Side-chain replacements in a minibinder against a Nudix hydrolase domain

The target, a Nudix hydrolase domain-containing protein from the Parcubacteria group: MSQNIDRNDQQSLSDDEMAQLLTLLGKVDGNKPLGTPLFNAISPLVVQSAVEAVCLRLNPEKKVEVYLIQRSLNDTAYPGEWHCPGSVMRPGEDFDDVFARLEEGEFIGKLSQKQFVANMNNPREARGHFLSVIYLCLLRGKTNLRGAWFPVDNLPNKTVNHHKEVIIPSTVGTFMAMNICKFL

The starting binder, 67 residues long: MSKRERLLAVIDSPDPRVDEEIERLVAEYAREGFFENRYNFSRVVYRLWKRGREEPLIELVKAFRRR

Backbone model:
Amino acid sequence: MSQNIDRNDQQSLSDDEMAQLLTLLGKVDGNKPLGTPLFNAISPLVVQSAVEAVCLRLNPEKKVEVYLIQRSLNDTAYPGEWHCPGSVMRPGEDFDDVFARLEEGEFIGKLSQKQFVANMNNPREARGHFLSVIYLCLLRGKTNLRGAWFPVDNLPNKTVNHHKEVIIPSTVGTFMAMNICKFL
Amino acid sequence: MSKRERLLAVIDSPDPRVDEEIERLVAEYAREGFFENRYNFSRVVYRLWKRGREEPLIELVKAFRRR
Repeated sequence: MSQNIDRNDQQSLSDDEMAQLLTLLGKVDGNKPLGTPLFNAISPLVVQSAVEAVCLRLNPEKKVEVYLIQRSLNDTAYPGEWHCPGSVMRPGEDFDDVFARLEEGEFIGKLSQKQFVANMNNPREARGHFLSVIYLCLLRGKTNLRGAWFPVDNLPNKTVNHHKEVIIPSTVGTFMAMNICKFL
Repeated sequence: MSKRERLLAVIDSPDPRVDEEIERLVAEYAREGFFENRYNFSRVVYRLWKRGREEPLIELVKAFRRR
């Protein structure tokens, strides 16, 4: 009970400052846009969890391709860069809620075979500390006009670096391991 | 540095001179039956596949399945 109050001395805030902060935080709705000043203040204080939906396929030449979407030139992070679609989880969401948002808003298409790949810790990502939950997916149906399939060994020059260097290789590894296991 | 740490330090190197070292480290892991971290396992599988190293890749996947 009182131990949380007694732990206030762990921060560099006075009791009055802490009380004011708690009151103001109580006015914030985490399911609405925070705005840039508030986001910048909060993002260093938390670890954000994101779901990354990495869609792979084999092309007719048996090369592995990945589906990427190009980010808007107006994005505050990675403007104009290609990335695996993903979304930060919102308070109260299950994984299926995130996949539904990705299907409707990012892929304009249906995701199947949502195979867990790994949790990937990125403490110093440009937008803050992210713990990414990586899923290998199959994409079916129509696709976003800003999306395209690329060979994993010939990604666009402007591909988000941690997607190119970490997320995509790890997902391809899982994809190939699963294919090998089917024929053992 | 542990064998696991050494492997992760070199697995992303484009230098083909580390390929034999990578394969030796992977073969040792396969005999020991250990990959505790699926992320690291998947990165090693990707490297071996990308480099066309079919036999070490199959042995690695077999070792991982036994866990």

The site comprised a helical stretch of the target from E165 to C181, strand residues including F116, V117 and A118, and loop residues V152 and F183. Below, residues numbered above 100 are the target's and the rest are the binder's. All structures and binding outcomes were computational estimates, and none was measured.

Each design was made from, and compared with, the best one so far, called the template. The first template was the starting binder, which could not be placed reliably on the target.

Design 1. R38D+Y39S+Y46L was predicted to diminish binding. These replacements in helix 3 reversed a charge and removed two aromatic rings. Neither this design nor the template had a dependable pose, so contacts could not explain the decline. The starting binder remained the template.

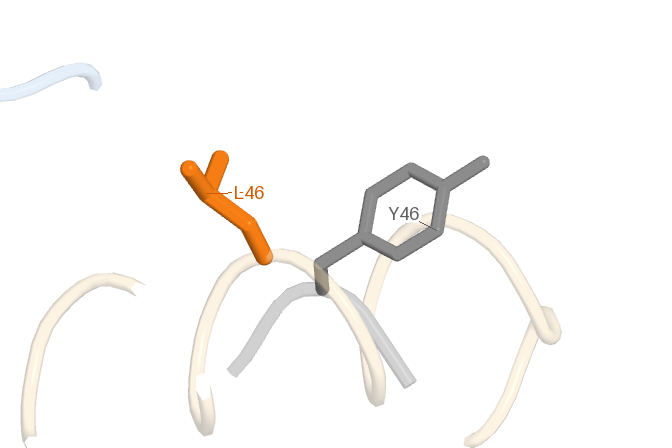
Y46L, with the old binder laid onto the new pose and no target residue near enough to draw; close-ups show old side chains in gray, new ones in orange and target residues in blue. Each close-up shows one of several predicted models, with close polar atoms joined by dashes; the text follows the consensus of the predictions, so the two can differ.

Design 2. With I58Y, computed binding stayed about the same. The tyrosine in helix 4 lay against the target's I180 and L184, whereas the isoleucine had no reliable placement. An aromatic ring suits such nonpolar neighbors, but this contact brought no clear benefit and the replacement was dropped.

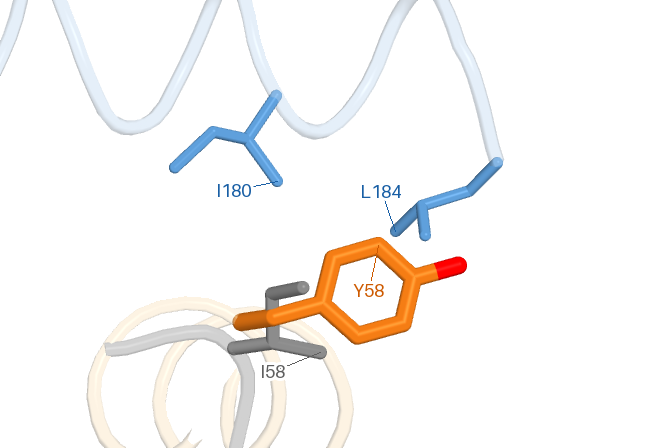
I58Y beside target residues I180 and L184.

Design 3. L57Q was predicted to boost binding greatly. In place of a loop leucine whose position on the target was uncertain, the glutamine rested against I180. This single replacement accounted for the gain, although a polar side chain meeting an isoleucine hardly explains its size. It may have acted indirectly, through the shape of the loop. This design became the template.

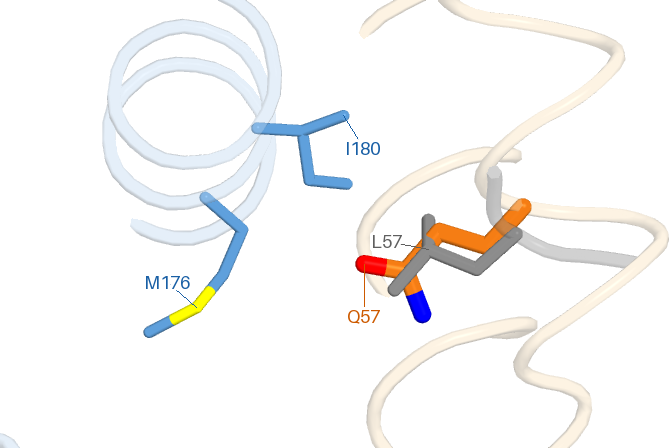
L57Q with target residues M176 and I180.

Design 4. R43Y+R51A+R65Y ranked far higher. In helix 3, R43 had hydrogen-bonded to the backbone of the target's E165 and touched S170, while Y43 lay against P169. In the final loop, R65 had touched L184, while Y65 met A177 and C181. Position 51 made no lasting contact in either form, and the binder's Y39 gained one with S170. Aromatic rings plausibly suited these largely nonpolar patches better than charged arginines, though no replacement could be credited alone. All three were carried forward.

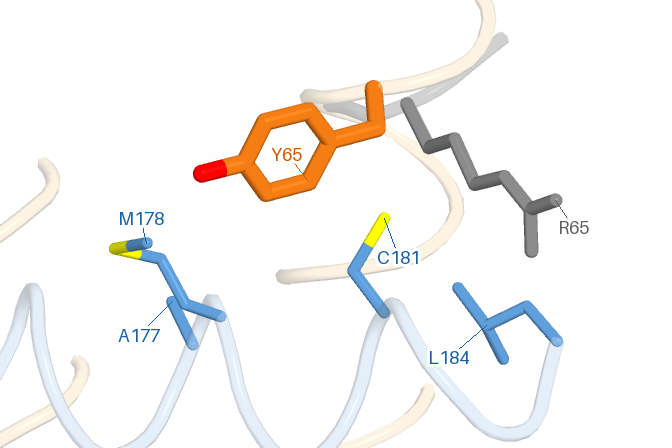
R65Y among target residues A177, M178, C181 and L184.

Design 5. R4M+V44T+I58S left predicted binding essentially unchanged. Positions 4 and 44, in helices 1 and 3, had no persistent target contact before or after. I58 had only grazed I180 and L184, and S58 grazed just I180. Together with design 2, this suggested that size at position 58 mattered little at this stage. The template was kept.

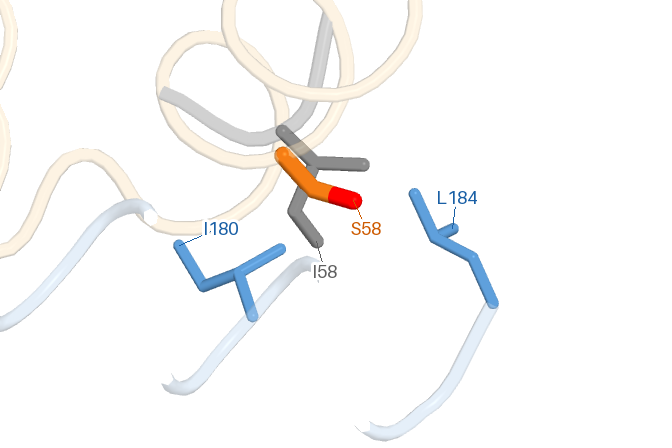
I58S near target residues I180 and L184.

Design 6. Computed binding went up with E23R+R53K+E54L. Position 23 in helix 2 and loop position 53 stayed out of regular contact, as E54 had, but L54 settled against the target's M176 and I180. Leucine matches these greasy side chains and was the likeliest contributor, though it was not tested alone. The interface also shifted: I58 and K62 engaged I180 and Y65 reached M178, while R38 left A118, F41 left A177 and Q57 left I180. This design became the template.

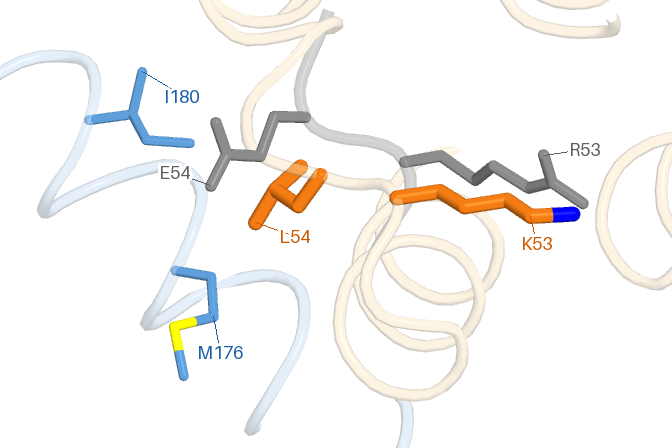
E54L and R53K with target residues M176 and I180.

Design 7. R38F+Y46W+Y65L ranked far lower. In the template, R38 hydrogen-bonded to the backbone of the target's F116 and V117 and leaned on F116. Y46 covered P169 and V172, and Y65 spanned A177, M178, C181 and F183. The new design had no trustworthy pose. Phenylalanine cannot donate side-chain hydrogen bonds, tryptophan needs more room and leucine covers less surface, so any of the three could have contributed. None was kept.

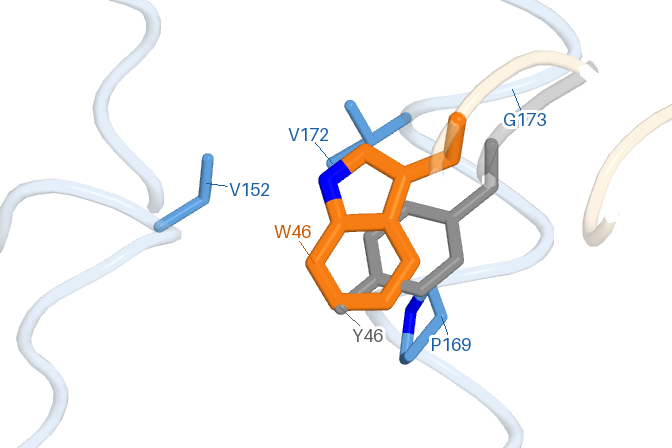
Y46W with target residues V152, P169, V172 and G173.

Design 8. Y39F+Y46L+I58V was predicted to diminish binding sharply. F39 kept the tyrosine's contacts with V166 and S170 and added A118, N119, M120 and I134. L46 still met P169 and V172, and V58 still met I180. Elsewhere, gains included a hydrogen bond from S42 to the S170 backbone, but R38 lost its hold on F116 and W49 lost V152. A longer list of contacts thus did not mean a better design, perhaps because more useful ones were displaced. The template stood.

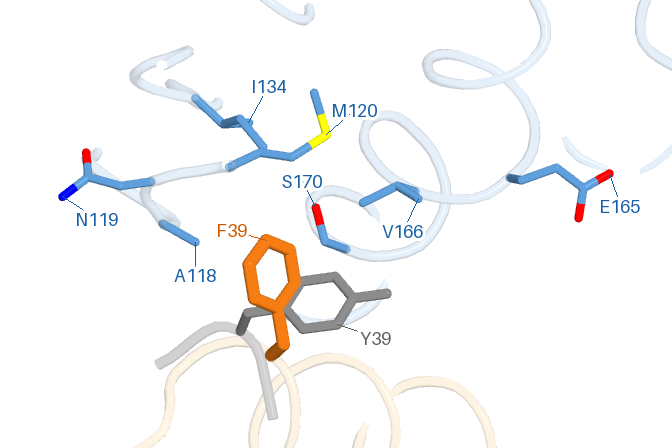
Y39F with target residues including A118, M120, I134, V166 and S170.

Design 9. For Y39I+W49F+I58L, computed binding went down steeply. I39 kept V166 but traded S170 for A118. F49, in helix 3, retained V172 and M176 but lacked the tryptophan's contact with V152, consistent with its smaller ring. L58 stayed on I180. Although K62 gained C181, R38 lost its hydrogen bond to F116 and R67 lost F183. The decline could not be assigned to one replacement, and all were discarded.

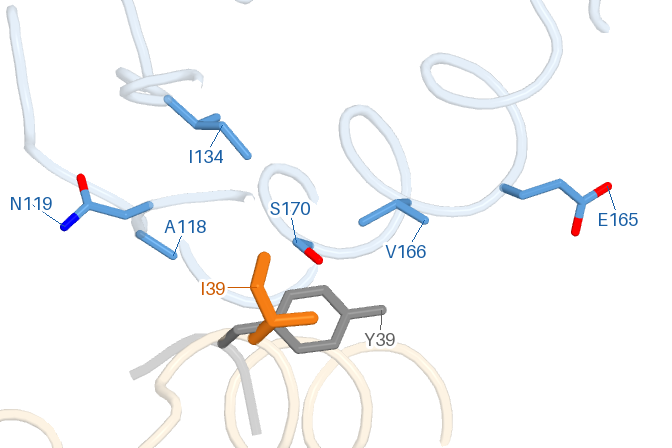
Y39I with target residues including A118, V166 and S170.

Design 10. R38K+V45D+R67Y ranked well below the template, which was retained. The binder could no longer be positioned with confidence. Lysine kept the charge at 38 but lacked arginine's broad hydrogen-bonding group. V45, in helix 3, had sat against the target's G173, where an aspartate would probably bury an unpaired charge. The terminal R67 had touched F183. These effects could not be separated.

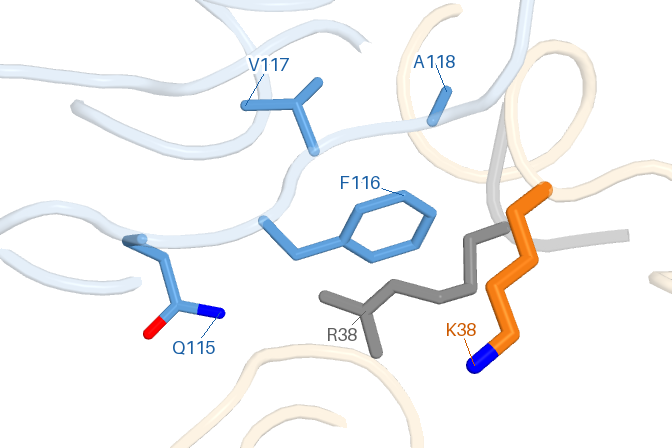
R38K beside target residues Q115, F116, V117 and A118.

Design 11. A large drop in predicted binding followed Y39L+K62L+R67H. L39 touched A118 instead of V166 and S170. L62, in helix 4, lost the lysine's contact with I180, and H67 lost the arginine's with F183. R38 gained A118 and F41 gained A177, but V61 left I180 and Y65 left F183. The long carbon stems of lysine and arginine may have reached nonpolar surfaces that shorter side chains missed. The template stayed.

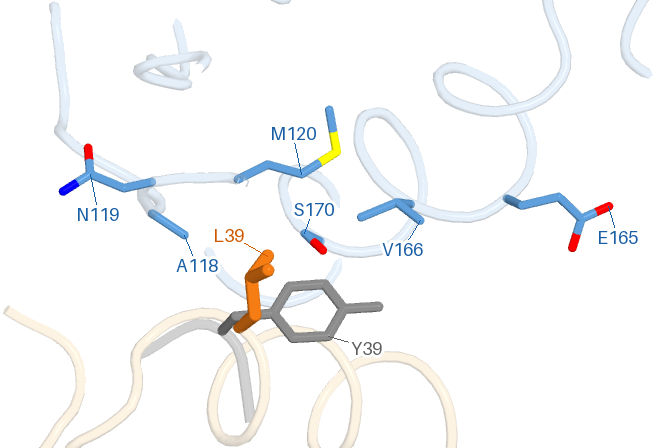
Y39L with target residues including A118, V166 and S170.

Design 12. Y65R was predicted to diminish binding greatly. The arginine touched the target's A177 and hydrogen-bonded to its backbone, but gave up M178, C181 and F183. R67 also lost F183, while F41 gained A177. This lone replacement isolated the value of Y65 and suggested that a hydrogen bond could not make up for a ring covering this nonpolar patch. Tyrosine was retained.

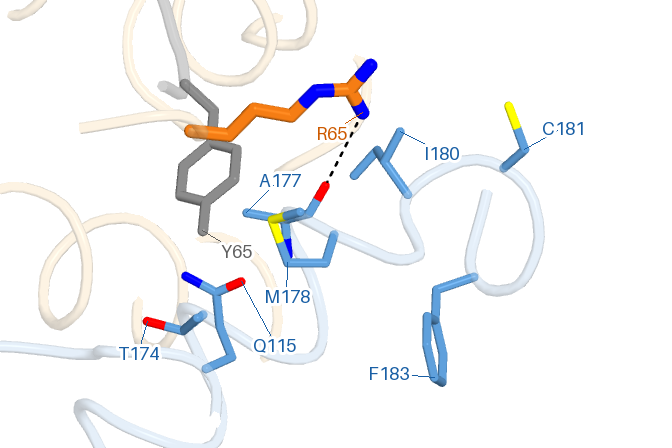
Y65R with target residues including A177, M178, C181 and F183.

Design 13. S42E+K62R+Y65R ranked far lower and was set aside. No reliable pose emerged. In the template, S42 of helix 3 touched S170 and hydrogen-bonded to T174, a spot that a longer, charged glutamate might crowd, and K62 lay along I180. Since Y65R had been costly by itself, the result said little about the other two replacements.

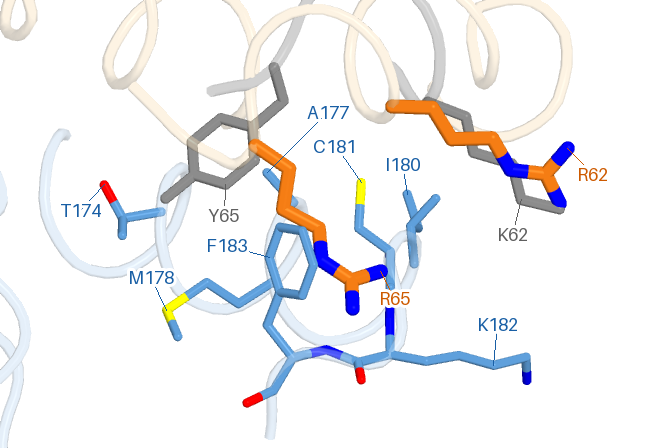
Y65R and K62R laid onto the template's pose, with target residues including A177, I180, C181 and F183.

Design 14. With R23E+L54E+F64V, computed binding went down. Positions 23 and 64 had no sustained target contact either way, whereas E54 lost the leucine's contacts with M176 and I180. R38 gave up both backbone hydrogen bonds and moved from F116 to A118, while F41 gained A177 and K62 gained L184. This mirrored design 6 and supported a nonpolar residue at 54, although position 23 changed both times too. The template was unchanged.

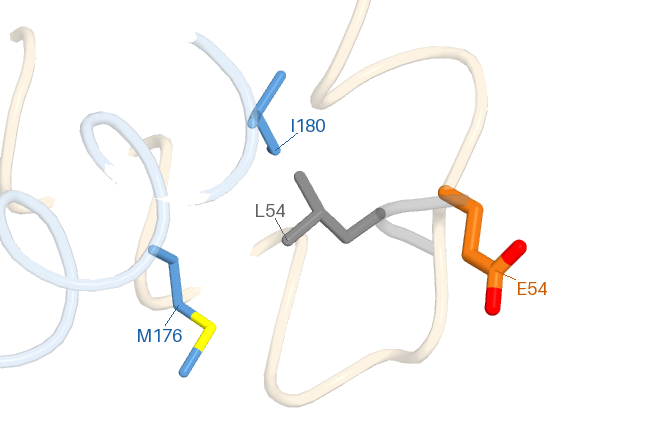
L54E beside target residues M176 and I180.

Design 15. S42A was predicted to diminish binding markedly. Alanine still touched the target's S170 but could not form the hydrogen bond to T174. R38 also lost its bond to V117, and R67 lost F183. Only a hydroxyl had been removed, which suggested that its bond helped align the wider interface. Serine was retained.

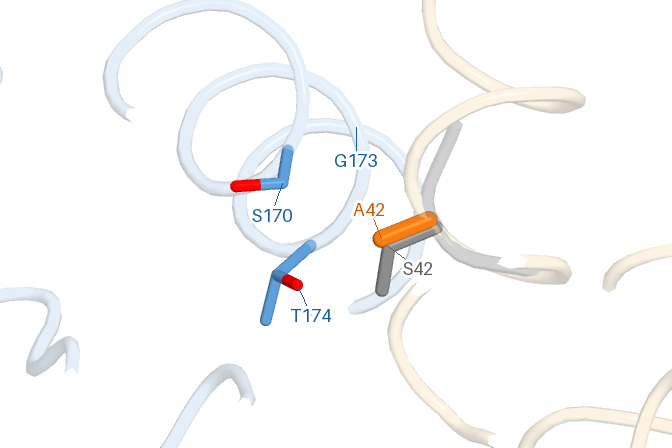
S42A with target residues S170, G173 and T174.

The best overall was design 6, which carried E23R+R43Y+R51A+R53K+E54L+L57Q+R65Y. It ranked far above the starting binder and had a confidently predicted interface.

Its sequence: MSKRERLLAVIDSPDPRVDEEIRRLVAEYAREGFFENRYNFSYVVYRLWKAGKLEPQIELVKAFYRR

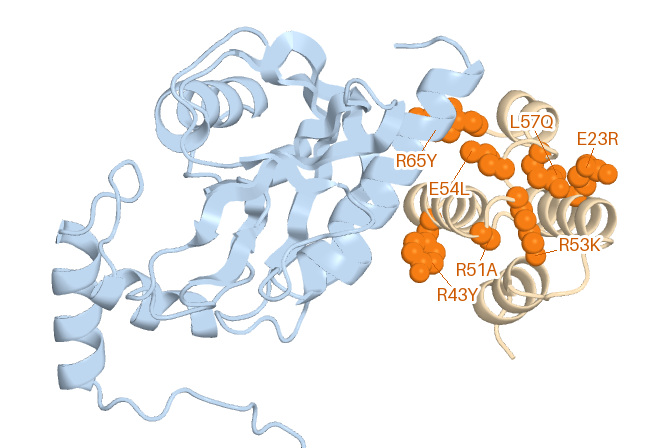
The final complex, with the target pale blue, the binder pale orange and side chains that differ from the start as orange spheres.

Against this target, the predictions favored broad nonpolar coverage with a few well-placed hydrogen bonds. Single replacements gave the firmest support, favoring tyrosine at binder position 65 over the target's A177, M178, C181 and F183, serine at 42 to bond with T174, and glutamine at 57, whose role remained unclear.

Combined replacements and modelled contacts pointed to arginine at 38 for the F116 and V117 backbone, and to aromatic residues along helix 3: Y39 on V166 and S170, Y43 and Y46 around P169, and W49 across V152, V172 and M176. They also favored a compact nonpolar V45 against G173 and leucine at 54 against M176 and I180. I58, V61 and K62 surrounded I180, and R67 reached F183.

The predictions argued against putting charge at 45, 54 or 65, removing the hydrogen-bonding groups at 38 or 42, and giving up Y39 or the large aromatics near it, even when new contacts appeared in exchange.